The starting design is a 70-residue minibinder that lays its first strand along the edge of a target sheet and rests its second helix beside the seam. The target is an AMP-activated protein kinase glycogen-binding domain-containing protein from an unclassified Spirochaetota bacterium.

Target sequence: MKIPMVWLILFLFLISCGDKPVKDNPVPLGNGIVEFTMVSVSCGNIEFVYNPAWAETPPDSVAFAGDINKWALSAEGYIFAHPDDGSYRLTLKLVPGTYKYYYVLNGIPVKDMAQIAGKIMPPPTRYITNGDTVYAVLEVGE

Starting design: MRITALRVRITDDGFFVTVVTEDLDPNTGAIRDRRVRRAFLPDRRRLRRWLRRNGLPRQAERLMAWLDSQ

A model of the two together, with the target as the first chain:
């Protein structure tokens, strides 16, 4: 499956190098100039996607774990559907707020969500390191 | 699905703001709508007000909190 053009444009707008995860904002630009960046998603029904790479063995299961479900690895209502196009999809109704999460593949939490940034939607606002785990953060707005 | 990217360049003269909003078809990833808004705001009060008026109240408060921490 190819990444949609609009997704690449938004991604490139926020990551000038194209090969690194988005750093914590703000970013100094030199000479006392600082750039604050923030990607957010409008509240309501938000579709979370995992797209396996074309050479990857698709996981038997994908789940969402985060502060919203107390980091449960297979909570009811947090298991992705696996439609015929090979993607994994989960729609969550989210109010405005900050959501920390990782995906759980075959019952195993993704250790570094930034390493799968090219396989997921929506793009996370940022990534946070906690010990040897890097989880995603999504800012949900009005 | 609507995705908003806010960029604020902070300078001695004030704030240069760019907001890009894209509404994506969740099944195809196609852009159904795209809007770019740009502004220059000379101070924090005008920046906060502009962001709130443009549908970004939470983002405005997050930015103000970050600015206060500097």
């Amino acid at each position: 499956m190819k990444i949609p053009m609009v997704w690449l444009i938004l991604f490139l707008f926020l990551i000038s190098c194209g090969d690194k995860p988005v750093k914590d904002n703000p970013v100094p630009l030199g000479n006392g100039i600082v750039e604050f960046t923030m990607v957010s998603v409008s509240c309501g029904n938000i579709e979370f996607v995992y797209n396996p790479a074309w050479a990857e063995t698709p996981p038997d299961s994908v789940a969402f774990a985060g502060d919203i479900n107390k980091w449960a690895l297979s909570a009811e209502g947090y298991i992705f559907a696996h439609p015929d196009d090979g993607s994994y999809r989960l729609t969550l109704k989210l109010v405005p707020g900050t959501y920390k999460y990782y995906y759980v593949l075959n019952g195993i939490p993704v250790k570094d969500m930034a390493q799968i940034a090219g396989k997921i939607m929506p793009p996370p606002t940022r990534y946070i390191t906690n010990g040897d785990t890097v989880y995603a953060v999504l800012e949900v707005g009005e | 699905m609507r995705i908003t990217a806010l960029r604020v360049r902070i300078t001695d003269d004030g704030f240069f703001v760019t907001v890009v909003t894209e509404d994506l078809d969740p099944n195809t990833g196609a852009i159904r709508d795209r809007r770019v808004r740009r502004a220059f705001l000379p101070d924090r009060r005008r920046l906060r007000r502009w962001l709130r008026r443009n549908g970004l109240p939470r983002q405005a408060e997050r930015l103000m909190a970050w600015l206060d921490s500097q």

Binder Arg2, Thr4, Leu6, Val8 and Ile10 form backbone hydrogen bonds with target Ser42, Ser40, Met38, Phe36 and Val34, respectively. On the binder's second helix, Arg58 lies against target Pro96 and Gly97, Gln59 and Arg62 against target Met38, and Leu63 and Trp66 against target Phe36. All structures and changes in binding here are computed, not measured. Each round mutates the parent, meaning the best binder so far.

Grafting p.Ile3Met + p.Pro57Ala onto the parent leaves its predicted grip on the target about the same. Where binder Ile3 only grazes the surface, the longer methionine reaches target Phe11, Val41, Pro122 and Pro123. Ala57 gives up the proline's contact with target Glu142, and binder Trp66 leaves target Phe36. Gains and losses may cancel, and the parent stays.

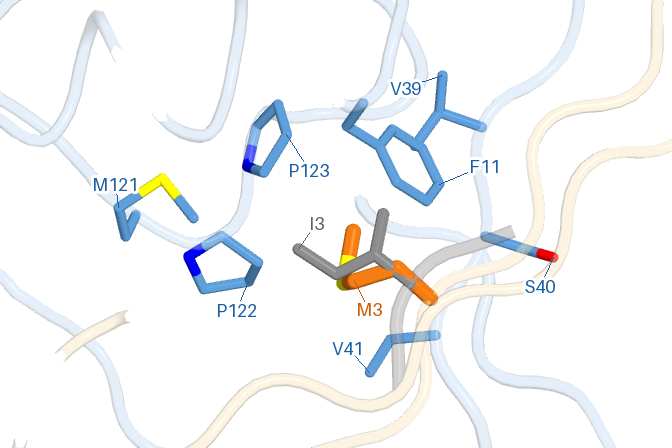
The binder's p.Ile3Met near target Phe11, Val41, Pro122 and Pro123, with the old side chain gray, the new one orange and target residues blue. Only one of the repeated predictions is pictured each time, with dashes for its possible hydrogen bonds; the text counts only contacts that most of the models share.

The pair p.Ala5Thr + p.Pro57Ser is expected to improve binding, and it becomes the parent. Binder Thr5 only brushes target Thr37, Met38 and Val39, and Ser57 loses the contact with target Glu142, so the contacts do not explain the gain. Threonine favors strands more than alanine does and may steady the pairing edge, but neither mutation is tested alone.

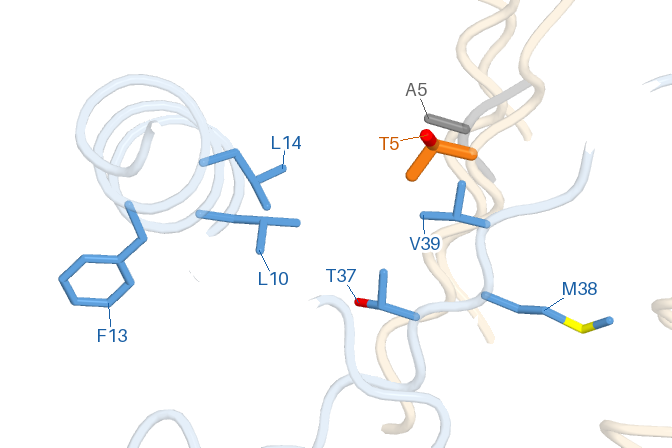
The binder's p.Ala5Thr beside target Thr37, Met38 and Val39.

The predicted effect of p.Ile3Thr + p.Thr4Leu + p.Arg7Val on binding is detrimental. Binder Leu4 keeps the backbone bond to target Ser40, Val7 still meets target Glu35, and position 3 remains marginal. However, the binder moves, and its Arg58 and Arg62 both lose their salt bridges to target Glu139. The cost may therefore arise on the helix, away from the mutated strand.

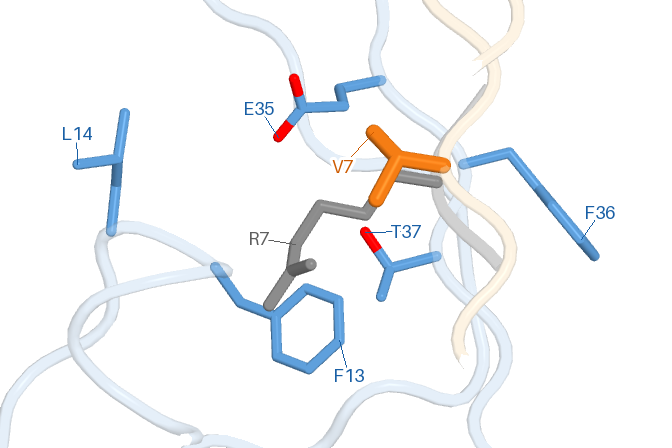
The binder's p.Arg7Val with target Glu35, Phe36 and Thr37.

Predicted affinity after p.Thr5Gly + p.Leu6Phe + p.Arg58Glu is sharply reduced, and the variant cannot be placed reliably on the target. In the parent, binder Arg58 forms a salt bridge with target Glu139 and hydrogen bonds to target Thr98 and the Val140 backbone. Glutamate would bring a like charge to that site, while glycine could loosen the pairing strand next to a bulkier Phe6. Any of these could contribute.

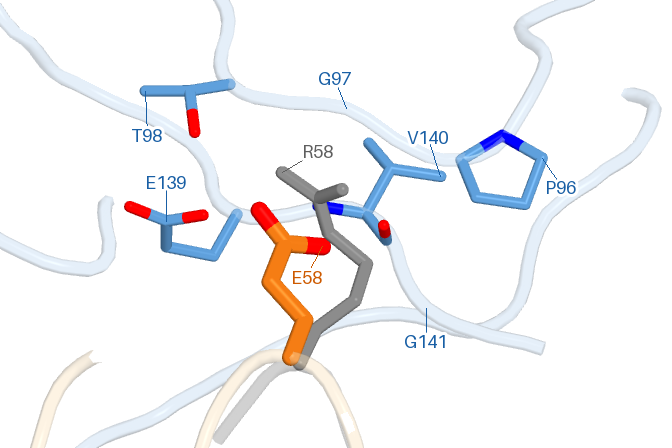
The binder's p.Arg58Glu, laid onto the parent's pose, near target Thr98, Glu139 and Val140.

The p.Ile3Val + p.Thr11Val + p.Thr18Ser variant's engagement with the target likely fades. Binder Val11 loses the threonine's contact with target Ile33, Val3 remains peripheral, and position 18 is off the interface either way. The binder settles differently, gaining a hydrogen bond from its Asn27 to target Arg89 but losing the one from its Arg58 to target Val140. The trade appears unfavorable, and the parent stays.

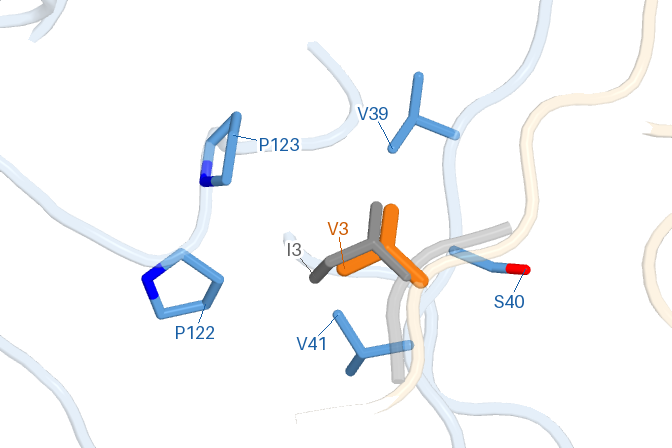
The binder's p.Ile3Val near target Val39, Ser40 and Val41.

With p.Asn27Gln + p.Trp66Tyr, the binder is predicted to bind more readily, and both mutations carry forward. Binder Tyr66 covers target Pro26 and Phe36 as tryptophan does, so a smaller aromatic ring seems sufficient. Gln27 only skims target Glu47 and Arg89. Binder Arg9 moves from target Ile33 to Glu35, while Arg58 loses its bond to target Val140 and Arg62 its bridge to target Glu139. These contacts offer no clear reason for the improvement.

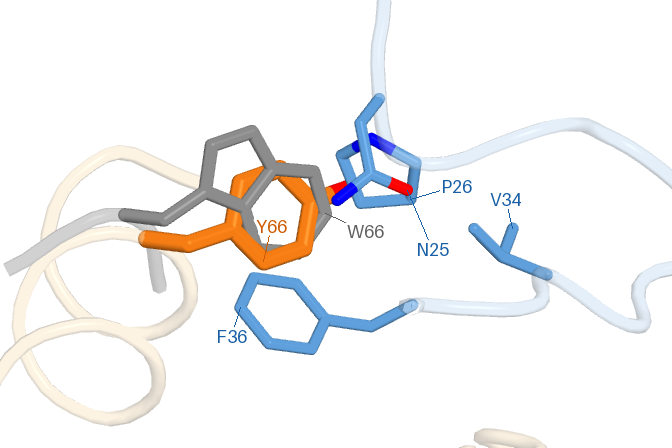
The binder's p.Trp66Tyr with target Pro26, Val34 and Phe36.

Grafting p.Leu6Trp + p.Gly29Met + p.Arg58Gln onto the parent greatly loosens its modelled grip. Binder Trp6 adds contact with target Phe36 and Met38, and Met29 reaches target Met121. Neutral Gln58, however, drops the arginine's links to target Pro96, Gly97, Thr98 and Glu139. The added hydrophobic contact apparently cannot make up for this, even with binder Arg62 bridging to target Glu139 again.

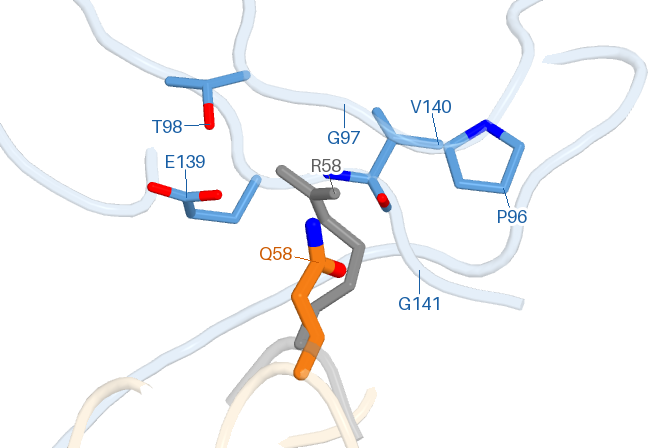
The binder's p.Arg58Gln near target Pro96, Gly97, Thr98 and Glu139.

The combination p.Glu22Arg + p.Ala30Ser + p.Leu63Arg is expected to weaken binding severely. Binder positions 22 and 30 have no lasting target contact before or after. Arg63 gains a salt bridge to target Asp24 and hydrogen bonds to the backbone of target Lys23, Asp24 and Thr37. Meanwhile binder Tyr66 leaves target Phe36, and Arg62 leaves target Met38. Putting a charge in this hydrophobic patch probably costs more than the new bonds repay.

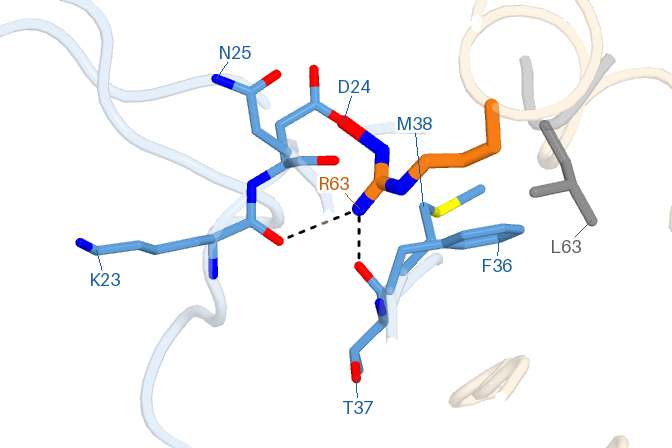
The binder's p.Leu63Arg among target Lys23, Asp24, Phe36 and Thr37.

The computed effect of p.Arg2Pro + p.Arg58Glu on binding is strongly detrimental. Binder Pro2 retains both side-chain contact and backbone bonding with target Ser42. Glu58 abandons the site formed by target Pro96, Gly97, Thr98 and Glu139, and merely grazes target Gly141. With position 2 holding its contacts, the charge reversal at 58 is the likelier cause.

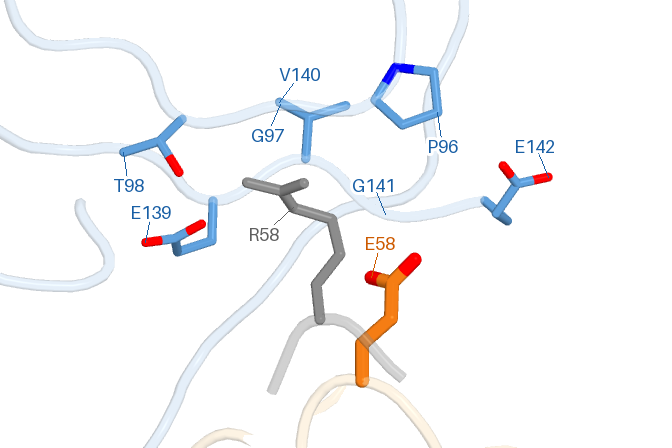
The binder's p.Arg58Glu near target Thr98, Glu139 and Gly141.

Predicted affinity after p.Arg2Ala + p.Gln27Ile + p.Leu63Ile is essentially unchanged, so the parent stays. Binder Ala2 loses side-chain contact with target Ser42 but keeps the backbone bond, which may be what matters there. Ile63 preserves hydrophobic contact with target Phe36 and adds Met38. Ile27 leans against target Arg89, while neighboring binder Pro26 loses its backbone bond to that residue.

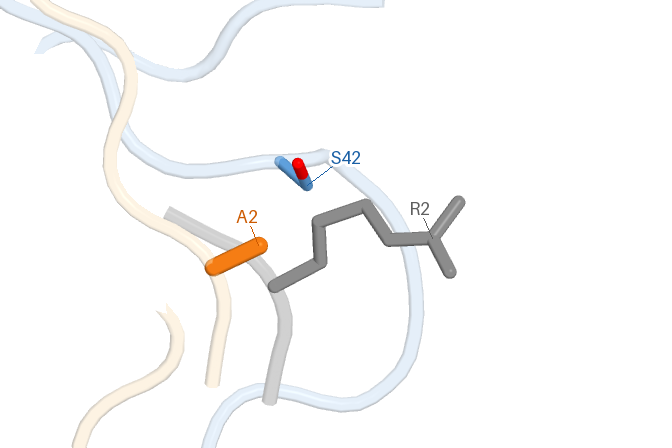
The binder's p.Arg2Ala beside target Ser42.

The p.Val8His + p.Gly29Pro + p.Tyr66Trp variant's engagement with the target likely fades drastically, and no dependable placement emerges. Tryptophan at binder position 66 is accommodated in earlier parents, which points toward the other mutations. Histidine replaces a strand-favoring valine that pairs with target Phe36, and proline may strain a binder loop where glycine allows an unusual turn. Their effects cannot be separated.

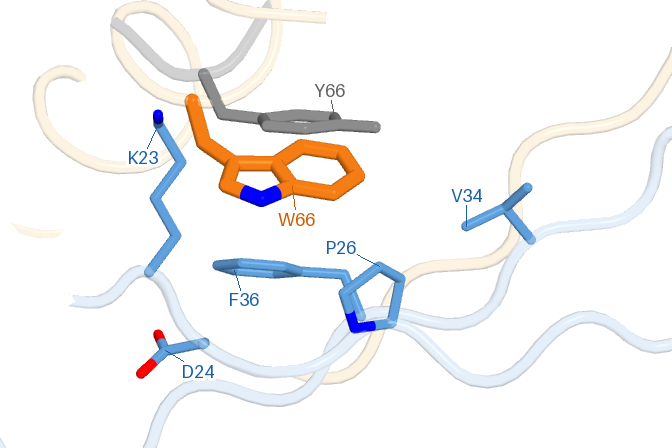
The binder's p.Tyr66Trp with target Pro26, Val34 and Phe36.

With p.Thr5Ala + p.Ile10Ala + p.Arg58Ser, the binder is predicted to bind far less readily. Binder Ala10 keeps its backbone bond to target Val34, but Ala5 retains little of the threonine's contact with target Val39. Ser58 is short and uncharged, and loses the links to target Thr98 and Glu139. The binder shifts, and a new hydrogen bond from its Ser57 to target Glu142 does not rescue it. Loss of the arginine is again a plausible cause.

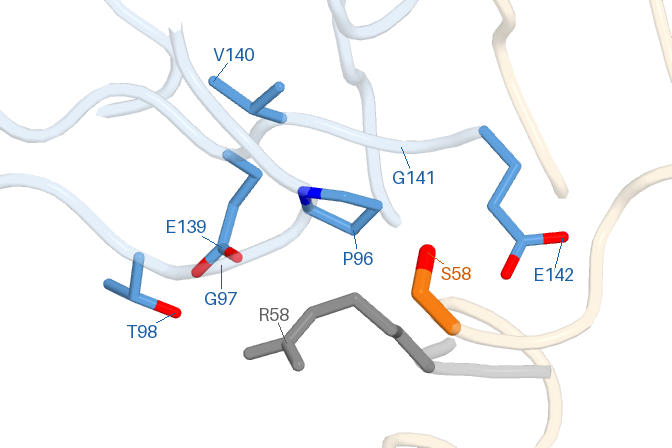
The binder's p.Arg58Ser near target Thr98, Glu139 and Glu142.

Grafting p.Arg7Asn + p.Gln59Glu + p.Arg62Val onto the parent improves its predicted grip, and all three carry forward. Binder Asn7 trades a salt bridge with target Glu35 for a hydrogen bond to target Thr37. Glu59 keeps the bond to target Ser40 and sits closer against it. Val62 touches target Met38 and Glu139 and removes a positive charge from beside target Arg126, which probably relieves repulsion. Binder Arg58 also regains its bond to target Val140.

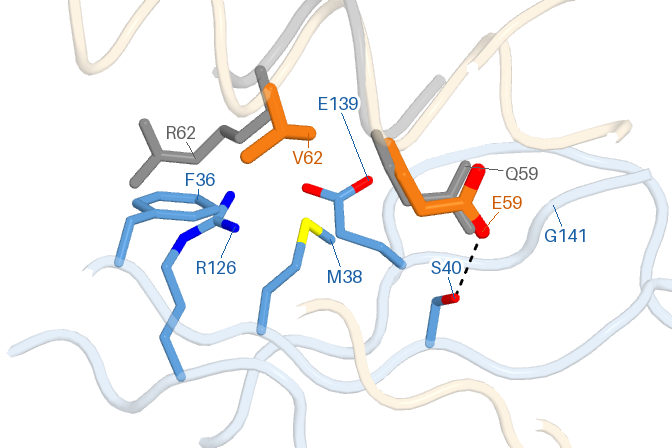
The binder's p.Arg62Val and p.Gln59Glu, with the old binder laid onto the new pose, near target Met38, Ser40, Arg126 and Glu139.

The pair p.Asn7Phe + p.Arg53Leu is expected to leave binding about as it is, and neither is kept. Binder Phe7 rests against target Thr37 in place of the asparagine's hydrogen bond and leaves target Glu35. Position 53 stays off the interface. The binder adjusts, bringing its Thr11 to target Ile33 and its Tyr66 to target Pro26. Position 7 seems to accept quite different chemistries.

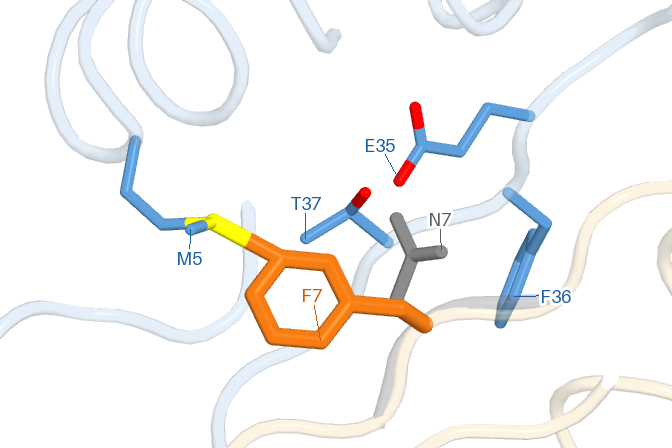
The binder's p.Asn7Phe, with the old binder laid onto the new pose, near target Glu35 and Thr37.

The predicted effect of p.Gln27Asn + p.Glu59Gln + p.Val62Arg on binding is strongly detrimental. All three restore starting residues. Binder Asn27 makes no lasting contact, and Gln59 still bonds to target Ser40. Arg62 finds a salt bridge with target Asp24 but again lies near target Arg126, and in the altered pose binder Arg58 loses its bond to target Val140. Since Asn7 remains, the result suggests that the pair at 59 and 62 matters, though position 27 may share the effect.

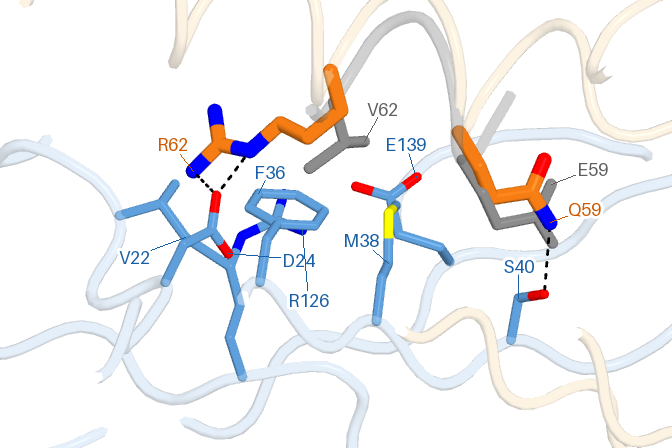
The binder's p.Val62Arg and p.Glu59Gln near target Asp24, Met38, Ser40 and Arg126.

Predicted affinity after p.Asp12Glu + p.Glu22Leu + p.Phe40Asn is improved, making this variant the parent. Binder positions 12 and 40 stay clear of the target. Leu22 meets target Leu12, whereas the glutamate has no stable partner. Binder Val20 also gains target Ile15, and Arg58 draws closer to target Glu139. A nonpolar face on the binder's second strand plausibly suits the target's hydrophobic N-terminal helix, although Leu22 is not tested alone.

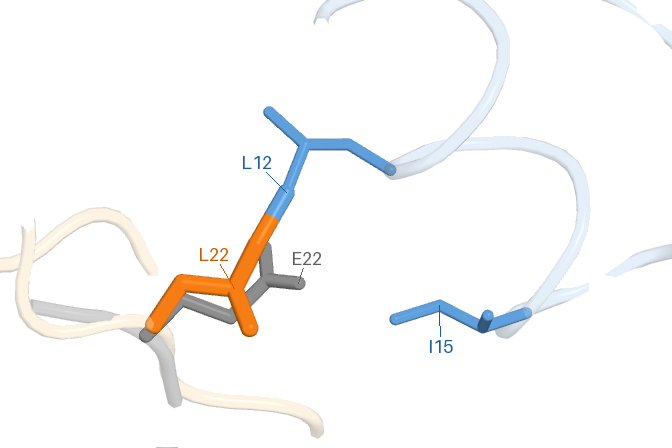
The binder's p.Glu22Leu, with the old binder laid onto the new pose, beside target Leu12 and Ile15.

The p.Met1Leu + p.Thr4Met + p.Thr5Trp variant's engagement with the target likely fades sharply. Binder Leu1 exchanges target Ile46 and Pro122 for Val41. Met4 adds contact with target Val41 and Ser42, and Trp5 with target Thr37. The binder is displaced, and its Val20, Pro26 and Arg58 pull back from target Ile15, Glu47 and Glu139, respectively. Extra bulk along the pairing strand may pry it from its seat, and the parent stays.

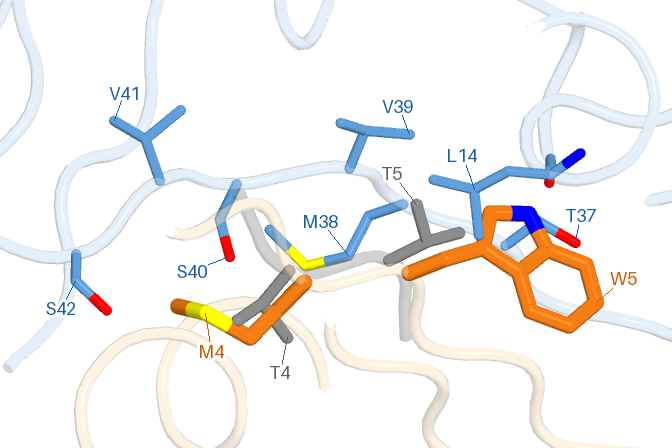
The binder's p.Thr5Trp and p.Thr4Met along the target strand from Thr37 to Ser42.

The best design overall carries p.Ala5Thr + p.Arg7Asn + p.Asp12Glu + p.Glu22Leu + p.Asn27Gln + p.Phe40Asn + p.Pro57Ser + p.Gln59Glu + p.Arg62Val + p.Trp66Tyr. It is predicted to bind far better than the starting design, and its interface is modelled with confidence.

Final design: MRITTLNVRITEDGFFVTVVTLDLDPQTGAIRDRRVRRANLPDRRRLRRWLRRNGLSREAEVLMAYLDSQ

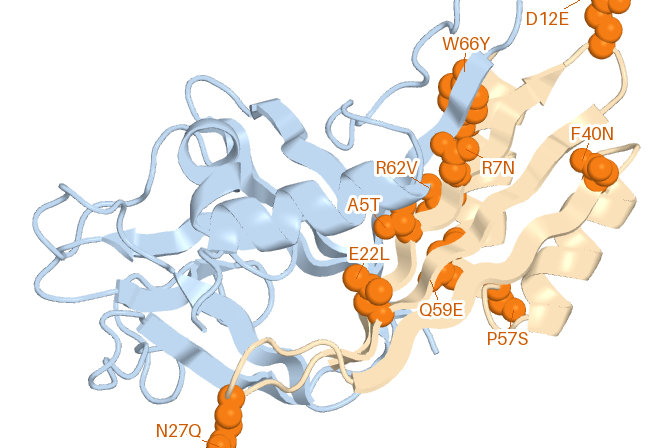
The final complex, with the target pale blue, the binder pale orange and side chains that differ from the start as orange spheres.

The predictions favor a binder that pairs its backbone with target Val34 through Ser42, using positions 2, 4, 6, 8 and 10. Modest, strand-friendly side chains such as Thr4, Thr5 and Val8 appear to suit this edge, while positions 2 and 7 look more permissive. On the helix, they favor arginine at 58, where its length and charge reach target Thr98, Glu139 and Val140. Every variant lacking it fares far worse, though each carries other mutations too.

Around target Met38 and Phe36, the favored binder has glutamate at 59 bonding to target Ser40, a small nonpolar residue at 62, leucine or isoleucine at 63 and an aromatic ring at 66. Nonpolar residues at binder 20 and 22 extend the interface onto target Ile15 and Leu12. The predictions argue against replacing Arg58, placing positive charge at 62 or 63, and putting glycine or large rings at 5 and 6. New contacts tend not to pay when they come at the expense of these anchors.